Q: The target is a PilZ domain-containing protein from Planctomycetota, or possibly one domain of it: MEHQSREQQAQQALHEHCRAKASDARLRHGMLIDYPAMLKILDDRTIVRYPCGLRFDATPLRKGEFACLEPLGEHPGTGFCLFVHPHFQDQPDLLPLLIAYYIPSINYGDVAGHIEAEIFGSTLLGLEREHYYETLCAAADSLPG

The starting design is this minibinder: NVLQLMINILELLEEVGDENPEPDEEKLEKVKEAVDKIKDEEDKKAFLKIMKRLFEYIMGPENMDIFEEWFG

Computed backbone of the complex, before any changes:
């Protein structure tokens, strides 16, 4: 425990920052984040730094993807579109879990990876990290094709 | 404490945006002092590489001269 590289310490700091951001979102938007609350979070610039629209469209998705995040321009300030597979459009209980996964990528770009996404999403939704991850995997496995 | 330094830098970067590029000068000076105290040059370089990527994403590539001014 005495020596972690500065790179490892930077990553751990980003993890803790993601947890804090998710906790702030719960304080502002409620302990139970349903789909309407998640839409409000996407408009809350203190939690989601840049604009993000939501579309149910499988065309941009690769096989096995439940969603993908696309920038609308070269600067994050121009906004993003989160394309969610239409399979989930009538499953609003899952949508907050799927959407939350992409918020660290909006805020931090390619510095945020799957670990940051899992930390943010599980903290926001009040789930154990492993359970959140397993639920996302099950969602991806439920996709036709 | 190195972890707290990095959290402070992240918070500083989130305070400074496209619309308000002026940081809290006292907070910035404390951060610059803490970074300068990192004695191992390889550690300092690795640390700043991650901070540079975050700065470029948040502030845009056109503002990287500001990063070099802060931590150059």

A: Every structure and binding outcome here is a computed prediction, and nothing has been measured.

Q: I'm tempted to drop Arg53Lys. Would that mean missing a better binder?

A: No, it is predicted to bind about the same, so the starting design remains the incumbent. In binder helix 3, Arg53 touches target Val111 and holds target Asp110 through a salt bridge and a hydrogen bond to its backbone. Lysine keeps only the Val111 contact, which suggests those polar bonds are dispensable.

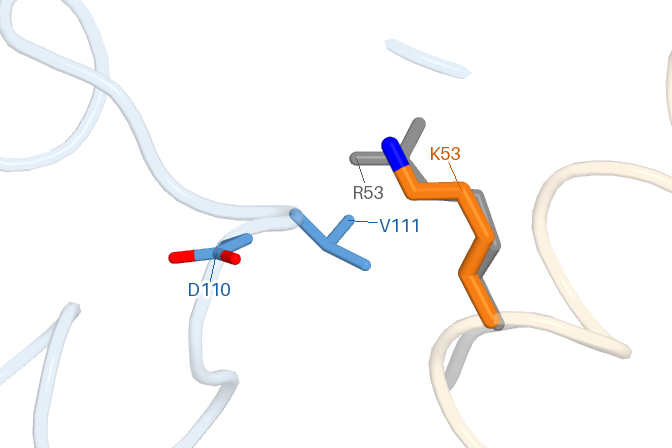
Arg53Lys beside target Asp110 and Val111, with the old side chain gray, the new one orange and target residues blue. Each close-up shows one of several predicted models, with close polar atoms joined by dashes; the text follows the consensus of the predictions, so the two can differ.

Q: Does the design with Ile50Asn, Leu54Ile and Tyr57Asn gain or lose affinity?

A: It loses a great deal of predicted affinity and is discarded. All three sit in helix 3. Ile50 lies against target Glu7, and Leu54 against Tyr108 and Val111. Tyr57 nestles among target Tyr50, Pro76 and Ile106 through Gly109, hydrogen bonding to the backbone of Ser105 and Ile106. The mutant cannot be placed reliably, but small polar asparagines plausibly leave these surfaces uncovered.

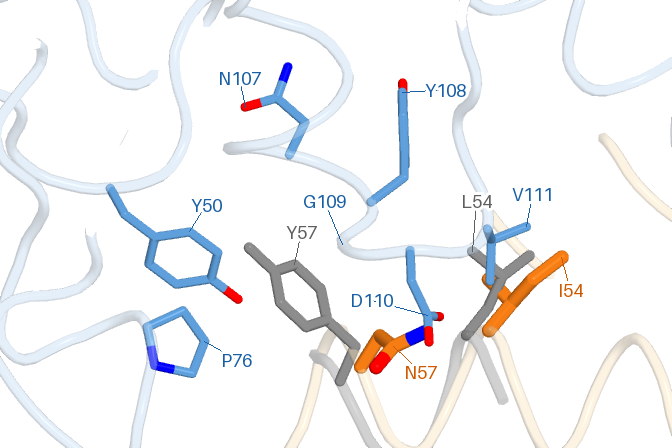
Tyr57Asn and Leu54Ile laid onto the earlier pose, near target Tyr50, Pro76 and Asn107 through Val111.

Q: Characterise the effect of Ile50Asn with Tyr57Phe.

A: Very unfavourable: predicted binding suffers badly, the pose is uncertain, and the incumbent stays. Phenylalanine keeps the ring but lacks the hydroxyl that can bond to the target backbone. That may matter, although Ile50Asn could equally be responsible.

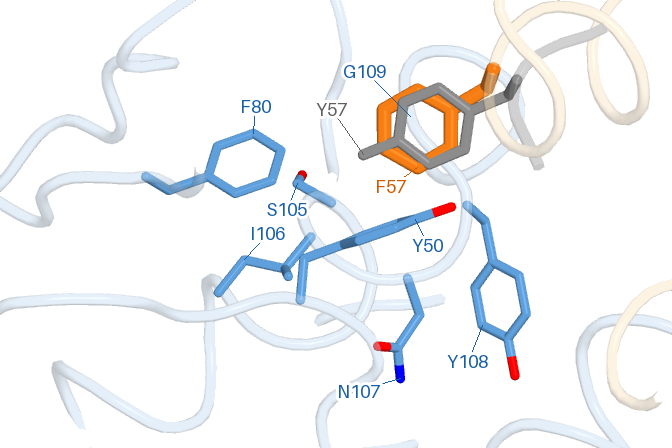
Tyr57Phe with target Tyr50, Phe80 and Ser105 through Gly109.

Q: Describe the change in predicted affinity from Ile7Lys.

A: It rises, and this design becomes the incumbent. Ile7, in helix 1, rests on target Ala13, whereas lysine makes no lasting target contact. The contacts don't explain the gain.

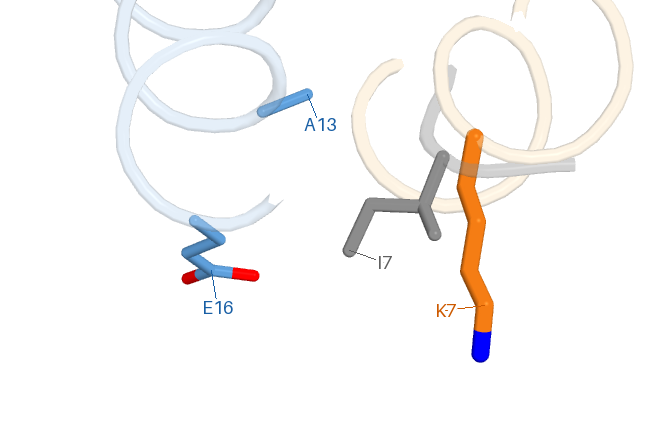
Ile7Lys near target Ala13 and Glu16.

Q: In the model, do Met6Trp, Glu42Leu and Arg53Asp tighten or loosen the complex?

A: They loosen the modelled complex and are not kept. Met6, in helix 1, meets target Ala13, while Glu42, in helix 3, has no stable partner on the target. No dependable pose emerges for the mutant. Tryptophan may be too bulky, and aspartate would put a negative charge where Arg53 pairs with target Asp110, but the effects can't be separated.

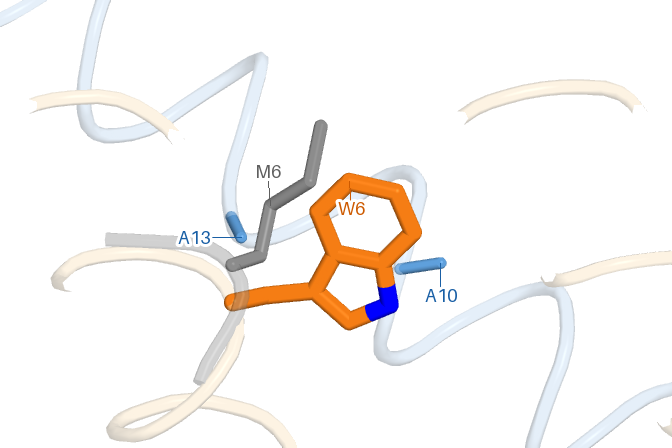
Met6Trp beside target Ala10 and Ala13.

Q: Evaluate Leu3Trp, Asp18Glu and Glu62Asp against the incumbent.

A: The design probably matches it in predicted binding, so nothing is carried forward. In helix 1, Trp3 keeps leucine's contacts with target Gln12 and Ala13 and adds Glu16. The longer Glu18 hydrogen bonds to target His75, which Asp18 only grazes, while shortening loop residue Glu62 removes its bond to that histidine. Gains and losses may cancel.

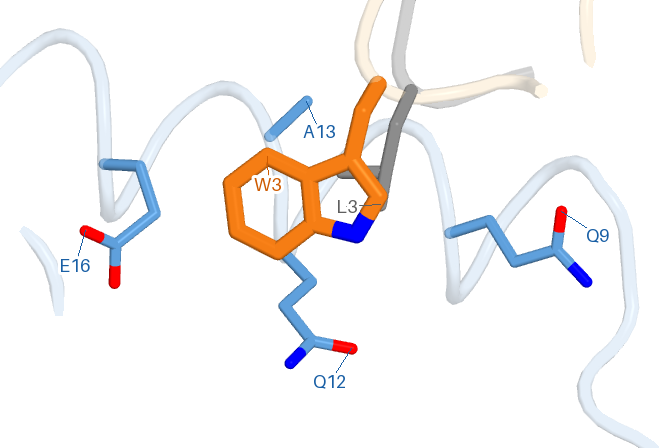
Leu3Trp with target Gln9, Gln12, Ala13 and Glu16.

Q: I'm tempted to drop the design with Glu11Gln, Asp43Asn and Ile58Tyr. Would I miss a better binder?

A: Yes, it is predicted to bind better, and it becomes the incumbent. In helix 3, Ile58 only brushes target Arg49, Tyr50 and Asn107, whereas tyrosine lies against Arg49 and hydrogen bonds to the Asn107 backbone. Residue 43 touches target Arg6 either way, and residue 11, in helix 1, stays clear of the target.

Elsewhere, binder Asp40 gains a salt bridge to Arg6, Leu10 trades target Leu14 for Tyr108, and helix 1 loses hydrogen bonds to Arg49 and His17. Tyrosine's reach is an appealing explanation, but it isn't isolated.

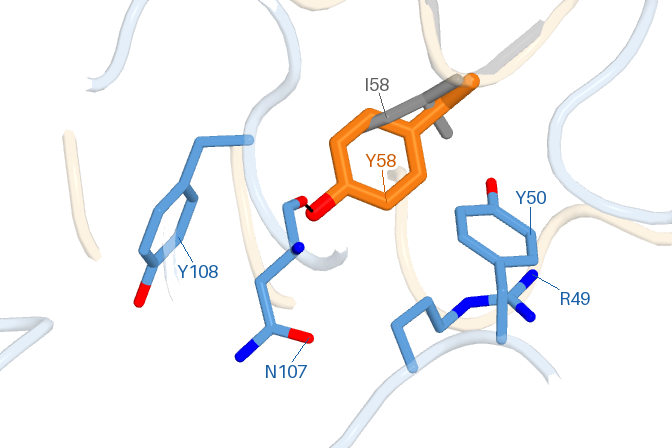
Ile58Tyr among target Arg49, Tyr50, Asn107 and Tyr108.

Q: Does the design with Glu42Leu and Ala46Ser gain or lose affinity?

A: It loses much of its predicted affinity and is set aside. Both helix 3 residues gain contact, Leu42 with target Arg6 and Ser46 with Glu7. However, binder Asp40 loses its salt bridge to Arg6, Leu10 leaves Tyr108, and Val16 loses its backbone hydrogen bond to Arg49. Removing an acid near Arg6 may cost more than the new contacts supply.

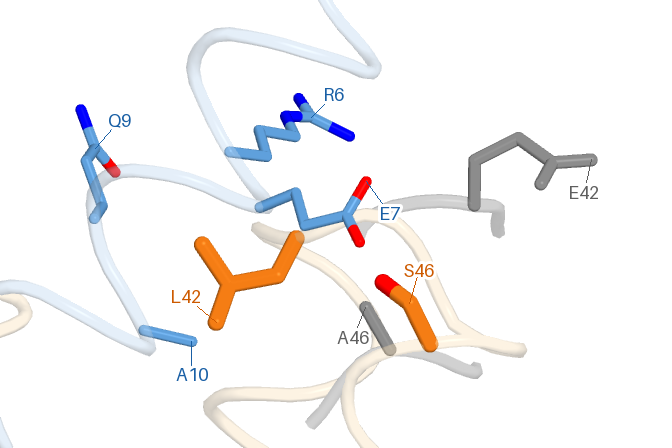
Glu42Leu and Ala46Ser, with the old binder laid onto the new pose, near target Arg6, Glu7, Gln9 and Ala10.

Q: Characterise the effect of Phe47Val, Ile50Asn and Tyr57Leu.

A: Strongly unfavourable: predicted binding drops steeply, and the incumbent stands. In the incumbent, Ile50 covers target Ala10 and Phe47 skims it. The mutant's placement is unreliable, but it plausibly strips hydrophobic bulk from helix 3 while giving up Tyr57's ring and hydroxyl.

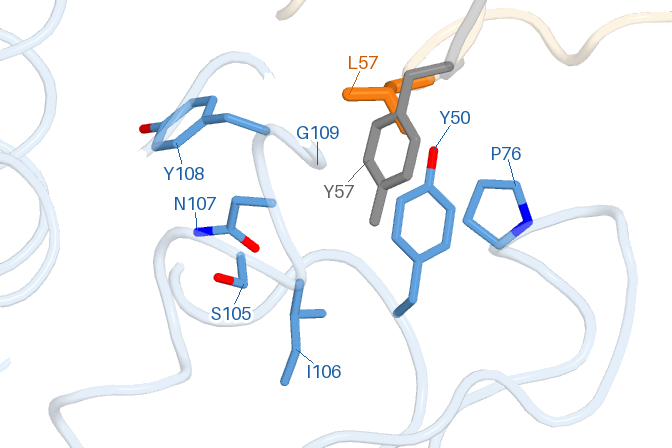
Tyr57Leu with target Tyr50, Pro76 and Ser105 through Gly109.

Q: Describe the change in predicted affinity from Asn43Asp with Tyr58Ile.

A: It falls, so Asn43 and Tyr58 stay. Residue 43 still touches target Arg6, but isoleucine gives up most of the Arg49 contact and the bond to Asn107. Binder Asp40 loses its salt bridge too, and new helix 1 contacts with target Arg6, Gln9 and Ala10 don't compensate. Since Gln11 remains, at least one of the two reverted residues seems to matter.

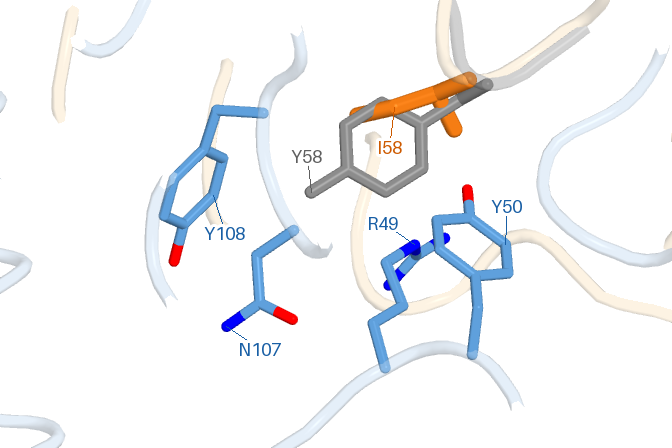
Tyr58Ile among target Arg49, Tyr50, Asn107 and Tyr108.

Q: In the model, does Lys7Val tighten or loosen the complex?

A: Neither; the modelled complex is about as tight, and Lys7 stays. Both residues just brush target His17, and binder Asn43 gains a hydrogen bond to Gln9. Positive charge therefore seems unnecessary here, leaving lysine's earlier advantage over isoleucine unexplained.

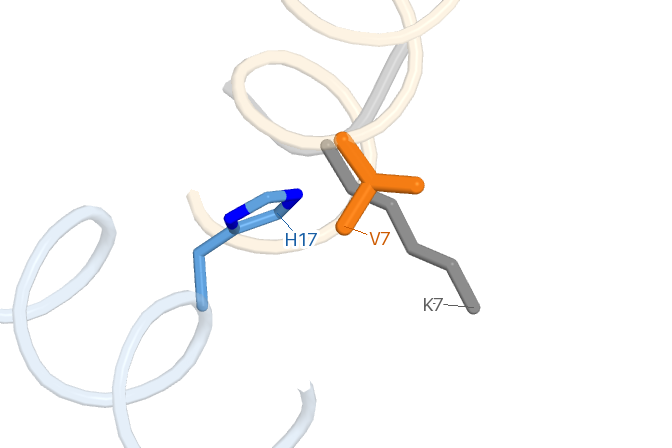
Lys7Val near target His17.

Q: Evaluate Leu54Gln with Tyr57Leu against the incumbent.

A: It is expected to underperform by a wide margin and is rejected. Gln54 touches target Tyr108 instead of Val111. Leu57 retains only Pro76 and Tyr108 from tyrosine's pocket and makes no hydrogen bonds there. Binder Leu10 also leaves Tyr108, and Arg53 loses its bond to the Asp110 backbone. With Ile50 intact, this points to the 54 and 57 pair as an anchor.

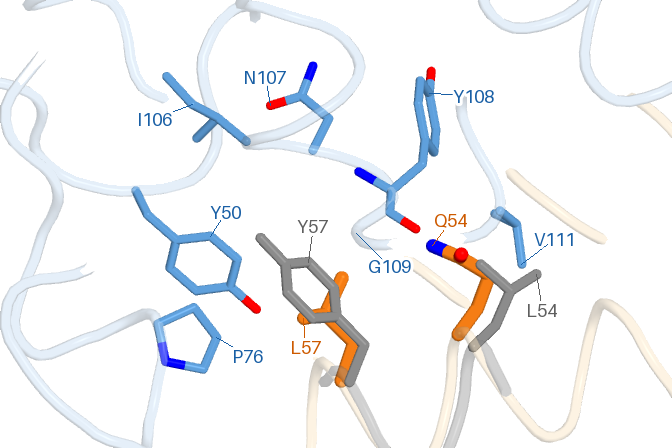
Tyr57Leu and Leu54Gln with target Tyr50, Pro76, Ile106 through Gly109, and Val111.

Q: I'm tempted to drop Val16Tyr. Would that mean missing a better binder?

A: No, predicted binding is about the same, and Val16 stays. This helix 1 residue hydrogen bonds to target Arg49 through the backbone, which probably explains why the side chain matters little. Binder Met6 and Phe47 gain contact with target Ala10, without evident benefit.

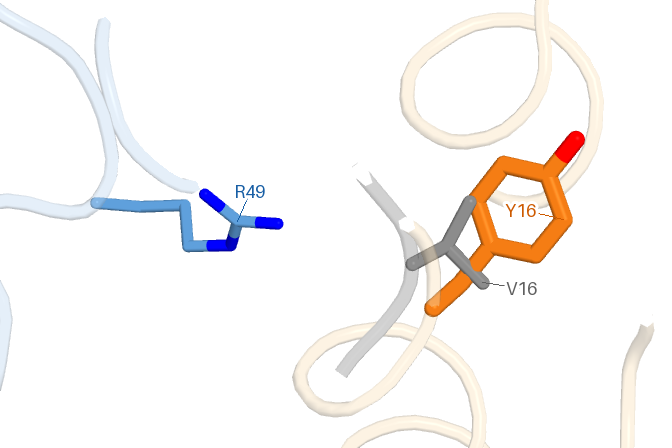
Val16Tyr beside target Arg49.

Q: Does the Leu54Phe design gain or lose affinity?

A: Neither; predicted affinity is essentially unchanged, so Leu54 stays. The larger ring keeps target Val111 and adds Leu14 and Tyr108. Helix 1 gains contacts with Glu16 and His17 and a salt bridge to Arg49, but binder Leu10 leaves Tyr108, and Val16 and Tyr58 lose their hydrogen bonds. The site seems to accommodate extra bulk by trading contacts.

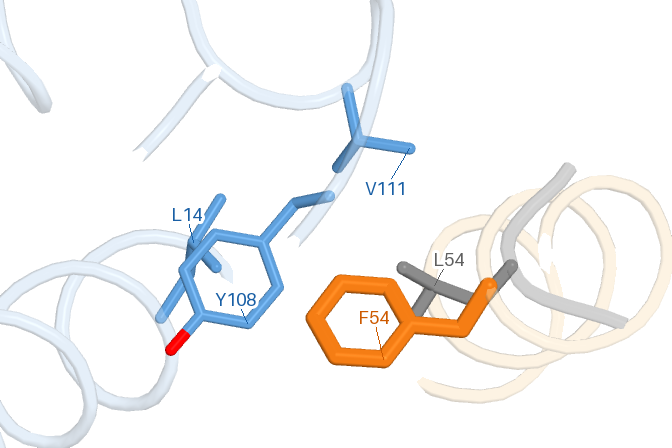
Leu54Phe among target Leu14, Tyr108 and Val111.

Q: Characterise the effect of Met6Val with Glu62Thr.

A: Unfavourable: predicted binding suffers, and neither is kept. Val6 still meets target Ala13, residue 62 has no persistent target contact either way, and binder Ala46 gains Arg6. The contacts offer no clear cause, though valine generally suits a helix less well than methionine.

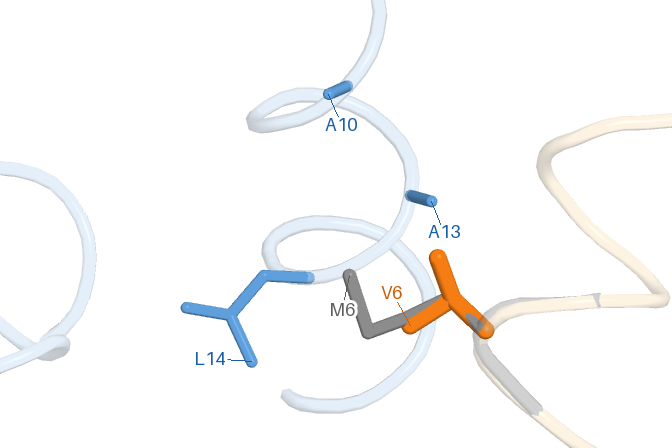
Met6Val near target Ala10, Ala13 and Leu14.

Q: Describe the change in predicted affinity from Leu3Glu with Glu41Pro.

A: It rises, making this design the incumbent. Glu3 keeps target Gln12, loses Ala13 and sits near the like-charged Glu16, which is hardly an obvious advantage. Residue 41 stays off the target, but proline often suits the start of a helix and may steady helix 3.

Binder Met6, Lys7 and Leu10 gain target Ala10, Glu16 and Ala13 respectively, while Leu10 leaves Tyr108 and the hydrogen bonds from Val16 to Arg49 and Tyr58 to Asn107 disappear. Neither mutation can be credited alone.

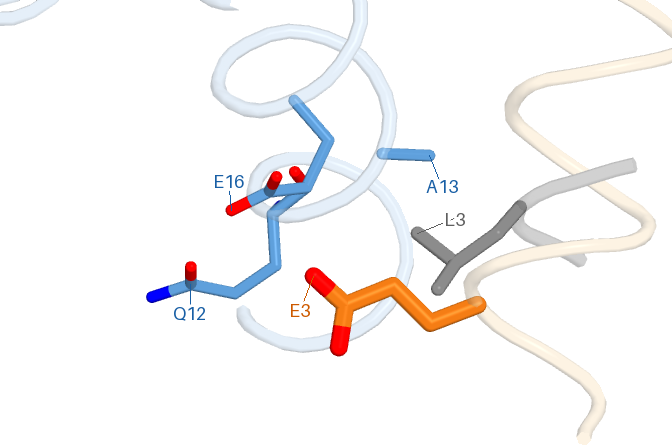
Leu3Glu beside target Gln12, Ala13 and Glu16.

Q: Which design is best overall?

A: The one carrying Leu3Glu, Ile7Lys, Glu11Gln, Glu41Pro, Asp43Asn and Ile58Tyr. It is predicted to bind far better than the start, with a confidently modelled interface: NVEQLMKNILQLLEEVGDENPEPDEEKLEKVKEAVDKIKDPENKKAFLKIMKRLFEYYMGPENMDIFEEWFG

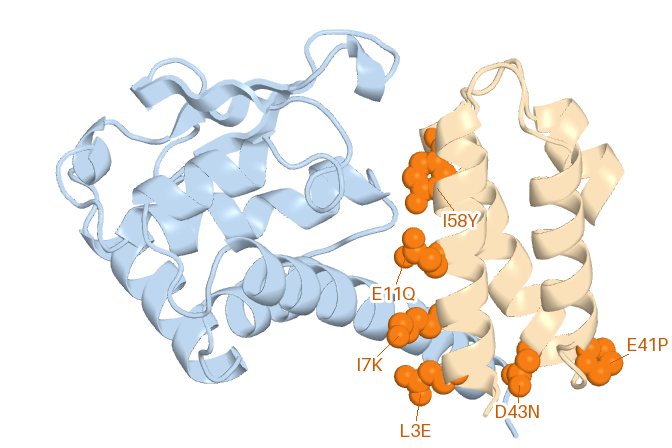
The final complex, with the target pale blue, the binder pale orange and side chains that differ from the start as orange spheres.

Q: What does this target want from a binder?

A: The predictions favour a hydrophobic face on helix 3, centred on Tyr57, whose ring fills the pocket by target Tyr50, Pro76 and Tyr108 and whose hydroxyl can reach the backbone. Every design replacing it fares far worse, though always with other mutations. Beside it, they favour leucine or phenylalanine at 54 against Tyr108 and Val111, with Phe47 and Ile50 over Ala10. Tyr58 against Arg49 and Asn43 by Arg6 are favoured as a pair.

In helix 1, the best design places hydrophobic Met6 and Leu10 against the target helix running from Ala10 to His17. Around that core, acidic binder residues Glu14, Asp18 and Asp40 pair with target Lys21, Arg49 and Arg6. Position 53 accepts arginine or lysine, position 16 valine or tyrosine, and position 7 lysine or valine, with isoleucine less favoured. Glu3 and Pro41 help in combination.

The predictions disfavour designs that put small or polar residues on the hydrophobic face. More tentatively, they argue against tryptophan or valine at 6, an acid at 53, and leucine at 42 with serine at 46. Added contacts alone are a poor guide to predicted improvement.